The target was a metallophosphatase, or possibly one domain of it: MSGRIYFLGDNHVSHEKIWRGRGFKSMEEHDLAVALSIFETCGRDDSLYLLGDISFGGAVAFHQSMMAAWREHRRKVGGPVPAETDRPKFSINVVQGNHDKSNMLRDLVSCGWITNYHSLREFRVGGQKVVATHVPIHPDCLDRWGINVHGHLHAHSINDHRYKCVSWEHYKKPVWIEDLIKPRNIV

The starting binder was a nanobody: QVQLQESGGGLVQSGGSLRLSCAASRNISSLNVVGWYRQAPGNQRELVASILGVKIITYVDSVKGRFTISRDIAENTVYLQMNSLNPEDTAVYYCKGFRKRYTDQYDYWGKGTQVTVSS

Backbone model:
């Protein structure tokens, strides 16, 4: 019954400029690629946590990008083409970012794209505490949570192994929580 | 068991109008009534119009400009105004609602209402 927990930050759907810095030819190509990575990564029973700044075109743009990508994914792998009223068999939650308006998040809940939205989320995996936020939290807060998975910084990262930036730029796909928290081997 | 209730179907002459409505048989706060599908004999059920949330509206190309979907949020009721009807619109019209809970989707269909457009 349990699926994997994945993170992705800063989808930036319908952002006028980000696609250039991410190496795409257009906003449309960018939005499709980001959404396609979700369907290529997440499967039945998985939980995806979007760590903020998910859409600059509101719930409409988010829906359109997800449907386009899901349909493209199904054409590639086979199976029924999803209708507008279909939703994938994984859950999506949002940890709210500084550009995520509350009315957009409510619209996404009501149309079935997201289960809920939060200011932060806590996880425990194999005794390791994890906190997911949009912005990285102050280092003094990490005594309590150990590892901070976050977005916001895009291609930049904090030079401290307790911070794990999952903005699109770092992995170009949703990232499995266990890949983020694995201990470093000491040689 | 929750059921969706369609109303407003019937027989109409080509060029005429009908207004369909769909509501849950009882109020359930998490159930969205999301739109209309139709099925003519020998065909698969196809989307006609959908309204997701408040503003995500889709129409099949054959009804654009003629049909208007709308939603009364307070009553959780979805309407389909069908104008300029032609015989190709003849079908059983079904409303669909759904609930999404974490990883699972539960669909609810009405029993259907016949729309017949005569020449």

The site centered on a target loop stretch, Glu84 to Phe90. Around it lay helical Ala59, Val60 and His63, the segment from Asp107 to Thr115, and acidic Asp45 and Asp46. Numbering runs sequentially along each chain, without an antibody scheme. Every structure and outcome here was computed, and none was measured in a laboratory. Each mutant was built from, and compared with, the best design so far, called the parent sequence.

## Mutant 1: V54L

Binder Val54, in CDR2, only grazed target Asp107. With V54L, the binder was predicted to bind about as before. Leu54 made no steady contact, although neighboring Lys55 gained a salt bridge to Asp107. The mutation was not kept.

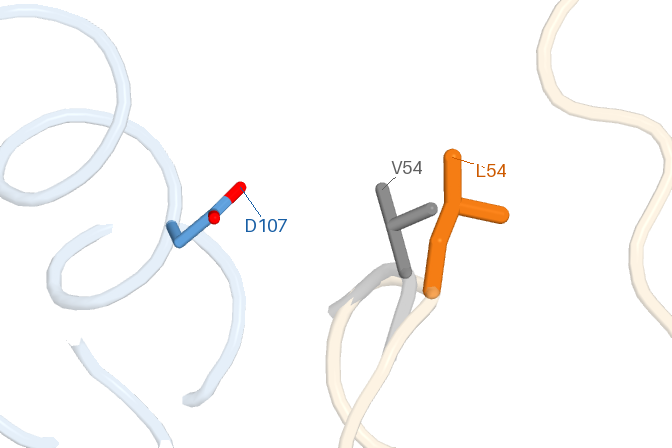
V54L beside target Asp107, with the old side chain gray, the new one orange and target residues blue. Dashes in these pictures mark polar contacts in a single prediction; the text goes by what most predictions agree on, which may be fewer bonds.

## Mutant 2: S50N, G53R, F98Y, Q105W

In CDR2, Ser50 brushed target Glu84 and Thr85, and Gly53 brushed Ser110 and Cys111. In CDR3, Phe98 packed against target Thr85, Arg87, Cys111 and Gly112, while Gln105 hydrogen-bonded to the Thr85 and Arg87 backbone. This mutant's predicted binding was far weaker than the parent sequence's. It could not be placed confidently, leaving the responsible mutation unknown.

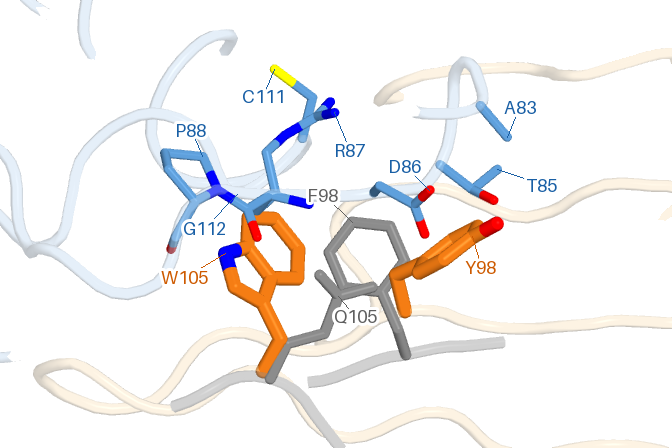
Q105W and F98Y overlaid on the parent pose, near target Thr85, Arg87 and Cys111.

## Mutant 3: T58K

Thr58, in CDR2, packed against and hydrogen-bonded to target Glu84. Think of T58K as roughly neutral for predicted binding. Lys58 formed a salt bridge with Glu84 but also approached target Arg71, so attraction and repulsion may have canceled. Threonine stayed.

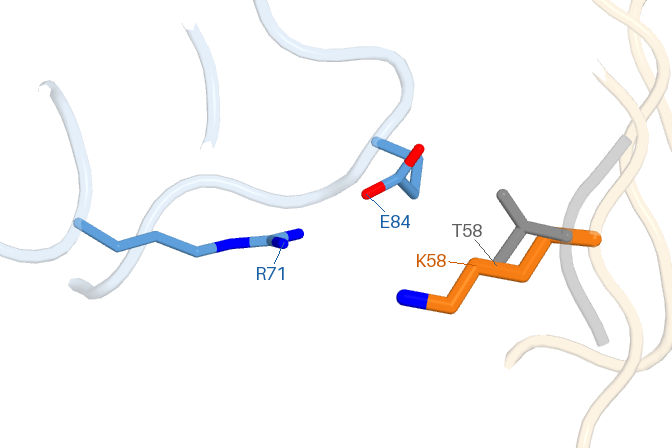
T58K with target Arg71 and Glu84.

## Mutant 4: I56T

Ile56, in CDR2, rested on a largely nonpolar patch of target Ala59, Val60, His63 and Cys111. Once I56T was made, binding was expected to decrease. Thr56 reached only Val60, and despite small contact gains elsewhere, the smaller, more polar residue probably covered the patch too poorly. Isoleucine stayed.

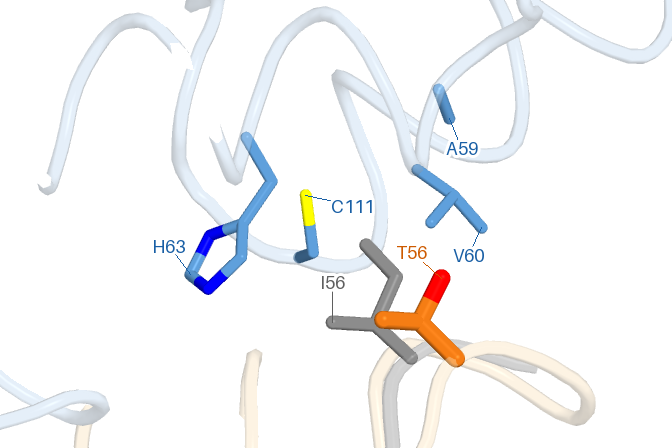
I56T with target Ala59, Val60, His63 and Cys111.

## Mutant 5: V33A, L52A, Y102G, D104R

Val33 in CDR1 and Asp104 in CDR3 had no steady target contact. Leu52 in CDR2 skimmed target His63, Glu84, Thr85, Arg87 and Cys111, and Tyr102 in CDR3 lay against Thr115. With these mutations in place, predicted binding rose, and this became the parent sequence.

Ala33 now packed on target Thr85 and Ala52 on Cys111, while Gly102 and Arg104 contributed little directly. Binder Asn32 added a hydrogen bond to the target's Val109 backbone, whereas Tyr37 and Lys96 lost theirs to Thr85. Smaller side chains may have let the binder settle differently, but no single mutation could be credited.

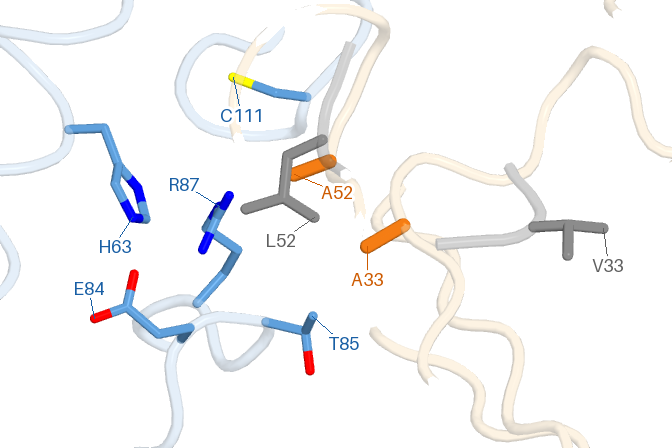
L52A and V33A near target His63, Thr85 and Cys111.

## Mutant 6: A33H, K55R, T103R, Q105D

Ala33 touched target Thr85, and Lys55 paired with Asp107. Thr103, in CDR3, packed against target Asp45, Lys89, Phe90 and Ser91, while Gln105 now bonded to the Arg87 and Pro88 backbone. Applied together, these mutations were predicted to be very detrimental to binding. No reliable pose emerged to explain why, and they were discarded.

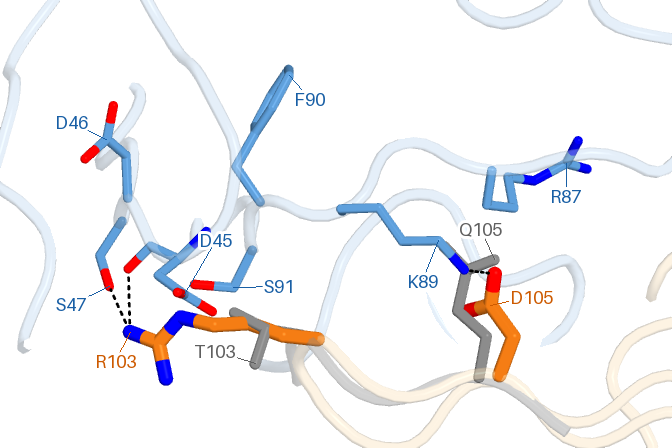
T103R and Q105D near target Asp45, Arg87 and Lys89.

## Mutant 7: V34M, A52L, G102Y, R104D

Val34, in CDR1, and Arg104 lacked steady contacts. Ala52 touched target Cys111, and Gly102 grazed Phe90, Ser91 and Thr115. With these mutations, three of them reversions, the binder was expected to bind far less avidly. Leu52 touched target Thr85 and Cys111, Tyr102 hydrogen-bonded to Ser47, and Met34 and Asp104 engaged nothing steadily. These contacts did not explain the drop, and the parent sequence stood.

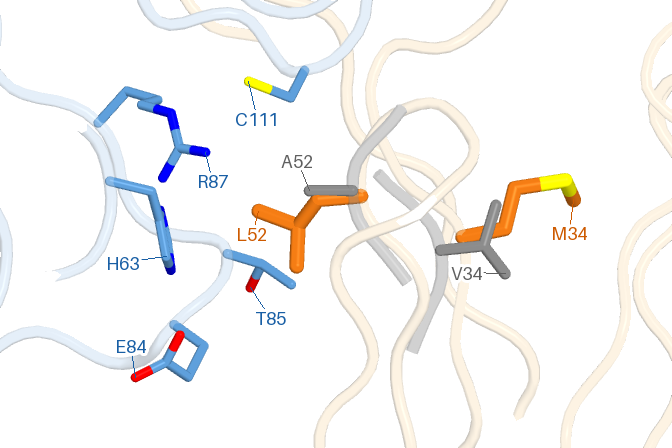
A52L and V34M near target Thr85 and Cys111.

## Mutant 8: S50Q, A52V, G53W, T58N

Within CDR2, Ser50 and Gly53 made only glancing contacts, Ala52 met target Cys111, and Thr58 met Glu84. The mutant's computed binding fell far below the parent sequence's. Yet Gln50 packed on target Thr85, Trp53 hydrogen-bonded to Ser110, and Val52 and Asn58 retained the old partners. Added bulk may have strained the loop, and the set was dropped.

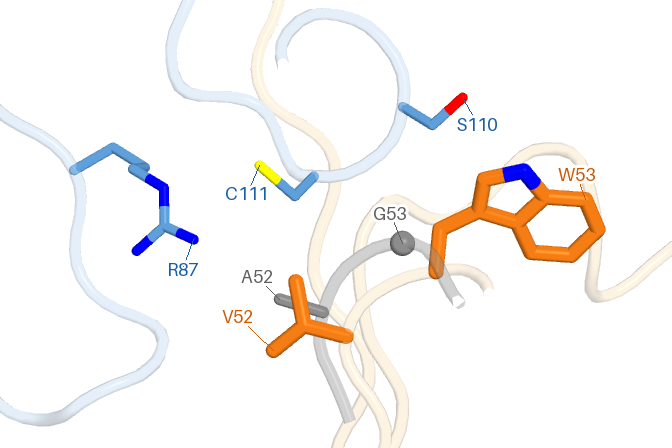
A52V and G53W near target Ser110 and Cys111.

## Mutant 9: A52F, G53N, F98E, T103E

Ala52 and Gly53 sat by target Cys111, Phe98 lay against Arg87, and Thr103 against Asp45 and its neighbors. The set amounted to a large predicted downgrade and was not kept. With no trustworthy pose, crowding by Phe52 or repulsion between Glu103 and target Asp45 remained guesses.

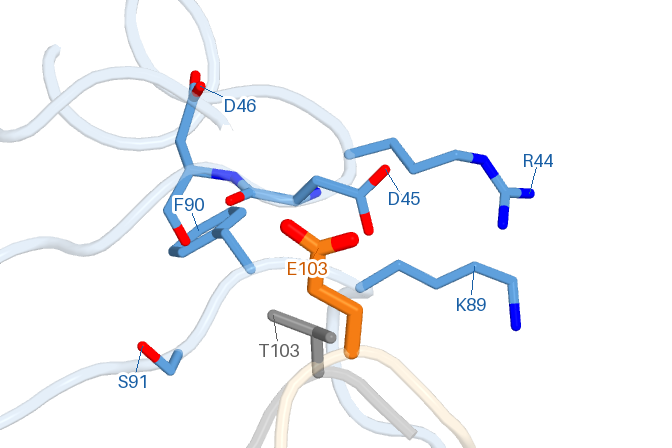
T103E overlaid on the parent pose, near target Asp45, Asp46 and Lys89.

## Mutant 10: F98L

Phe98's one firm partner was target Arg87. After F98L, binding was expected to stay about level. Leu98 only brushed Thr85 and Arg87, and binder Gln105 lost its bond to target Pro88. The aromatic ring seemed dispensable, but the parent sequence was retained.

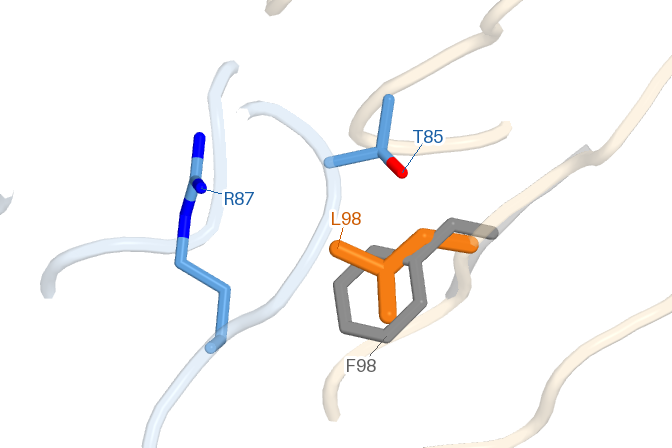
F98L with target Thr85 and Arg87.

## Mutant 11: T103R

Thr103 nestled among target Asp45, Lys89, Phe90 and Ser91. With T103R in place, modeled binding fell. Arg103 gained a salt bridge and a backbone hydrogen bond with Asp45, but lost the Lys89 contact. The new bonds perhaps failed to repay the cost of confining a long, charged side chain. Threonine stayed.

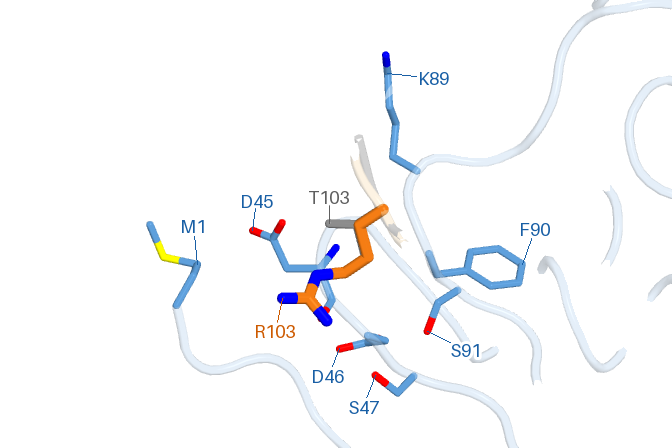
T103R with target Asp45, Lys89, Phe90 and Ser91.

## Mutant 12: K100E

Lys100, in CDR3, packed along target Arg87 and hydrogen-bonded to the Pro88 and Phe90 backbone. K100E was predicted to harm binding severely and was rejected. No dependable pose was found, but glutamate cannot donate hydrogen bonds to backbone carbonyls as lysine can, so an anchor was probably lost.

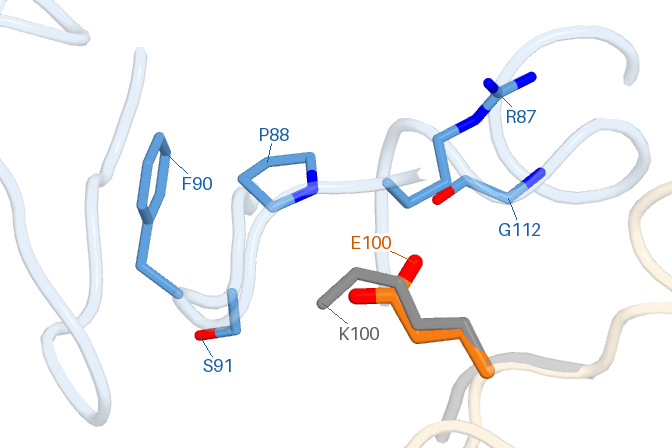
K100E overlaid on the parent pose, near target Arg87, Pro88 and Phe90.

## Mutant 13: N32H, S50D, I56T, K100R

Asn32, in CDR1, bonded to the target's Val109 and Ser110 backbone, and Ser50 grazed Glu84 and Thr85. Ile56 touched target His63 and Cys111, and Lys100 held the Pro88 and Phe90 backbone. So mutated, the binder was predicted to bind much less avidly, and the set was abandoned.

Arg100 preserved lysine's contacts, but His32 lost both hydrogen bonds, Asp50 lay against like-charged target Glu84, and Thr56 missed Cys111. Binder Lys55 also lost its salt bridge. Any of these could have contributed.

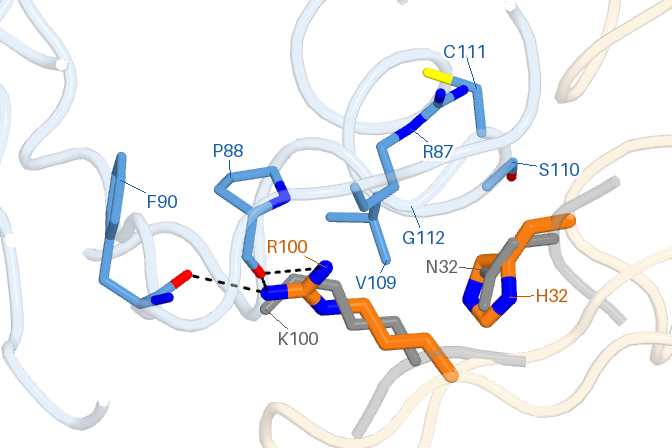
K100R and N32H near target Pro88, Phe90, Val109 and Ser110.

## Mutant 14: N32L, K55T, G102L, T103Y

Asn32 and Lys55 made polar contacts along the target's Asp107 to Ser110 segment, while Gly102 and Thr103 lay near Phe90 and Ser91. This mutant's predicted binding was far below the parent sequence's, and it was set aside. Its pose was uncertain, though Leu32 could not supply asparagine's side-chain hydrogen bonds, nor Thr55 a salt bridge.

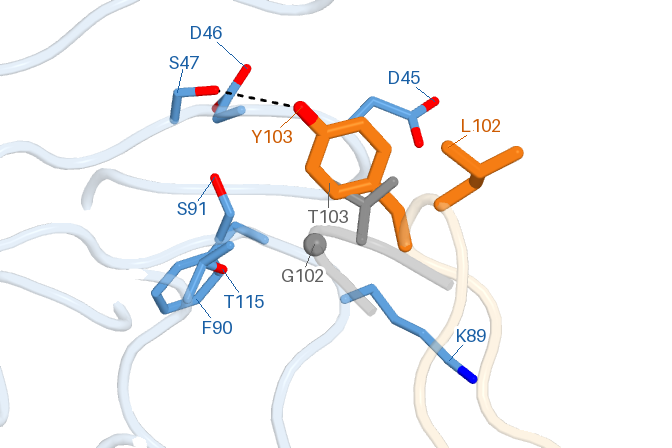
T103Y and G102L near target Asp45, Phe90 and Thr115.

## Mutant 15: I56F

In the parent sequence, Ile56 reached only target His63 and Cys111. Think of I56F as a predicted upgrade to binding. Phe56 covered Ala59 and Val60 as well, although binder Thr58 left target Glu84. Since threonine had done worse here, the patch apparently rewarded a large hydrophobic surface. This became the parent sequence.

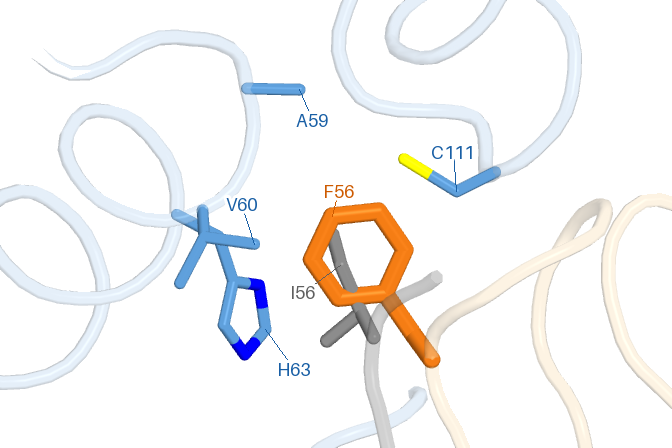
I56F with target Ala59, Val60, His63 and Cys111.

## Mutant 16: Q105P

Gln105 hydrogen-bonded to the backbone of target Arg87 and Pro88. Once Q105P was introduced, binding was expected to decrease. Pro105 packed on target Lys89, and binder Arg104 gained a salt bridge to Asp45. Proline cannot donate hydrogen bonds, however, and the lost pair probably outweighed those gains. Glutamine stayed.

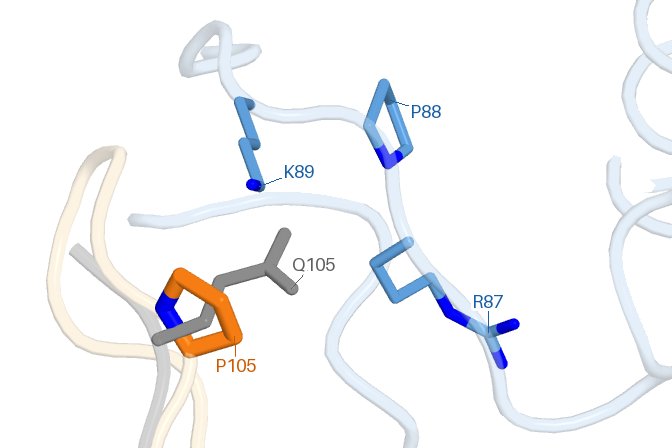
Q105P with target Arg87, Pro88 and Lys89.

## What the predictions favored

The best design was mutant 15, carrying V33A, L52A, I56F, Y102G and D104R: QVQLQESGGGLVQSGGSLRLSCAASRNISSLNAVGWYRQAPGNQRELVASIAGVKFITYVDSVKGRFTISRDIAENTVYLQMNSLNPEDTAVYYCKGFRKRGTRQYDYWGKGTQVTVSS

Its interface was modeled confidently, and its predicted binding was far better than the starting binder's.

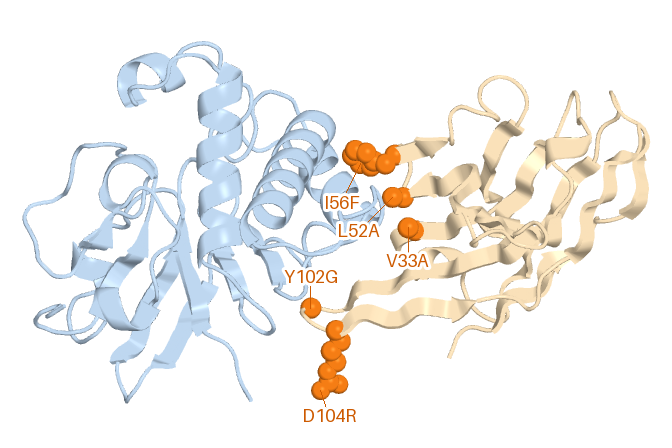
The final complex, with the target pale blue, the binder pale orange and the changed side chains as orange spheres.

The predictions favored a large hydrophobic residue at binder position 56, covering target Ala59, Val60, His63 and Cys111. They also favored hydrogen-bond donors facing exposed target backbone: Lys100 at Pro88 and Phe90, Gln105 at Arg87 and Pro88, and, on less direct evidence, Asn32 at Val109 and Ser110.

Compact Thr103 suited the spot beside target Asp45, and Lys55 complemented Asp107. Small residues at binder positions 33, 52 and 102 were favored only as part of a group, while position 98 accepted phenylalanine or leucine.

The substitutions to avoid were threonine at 56, glutamate at 100, arginine at 103 and proline at 105, along with several bulky additions to CDR2 at once. A new salt bridge alone was no guarantee of better predicted binding.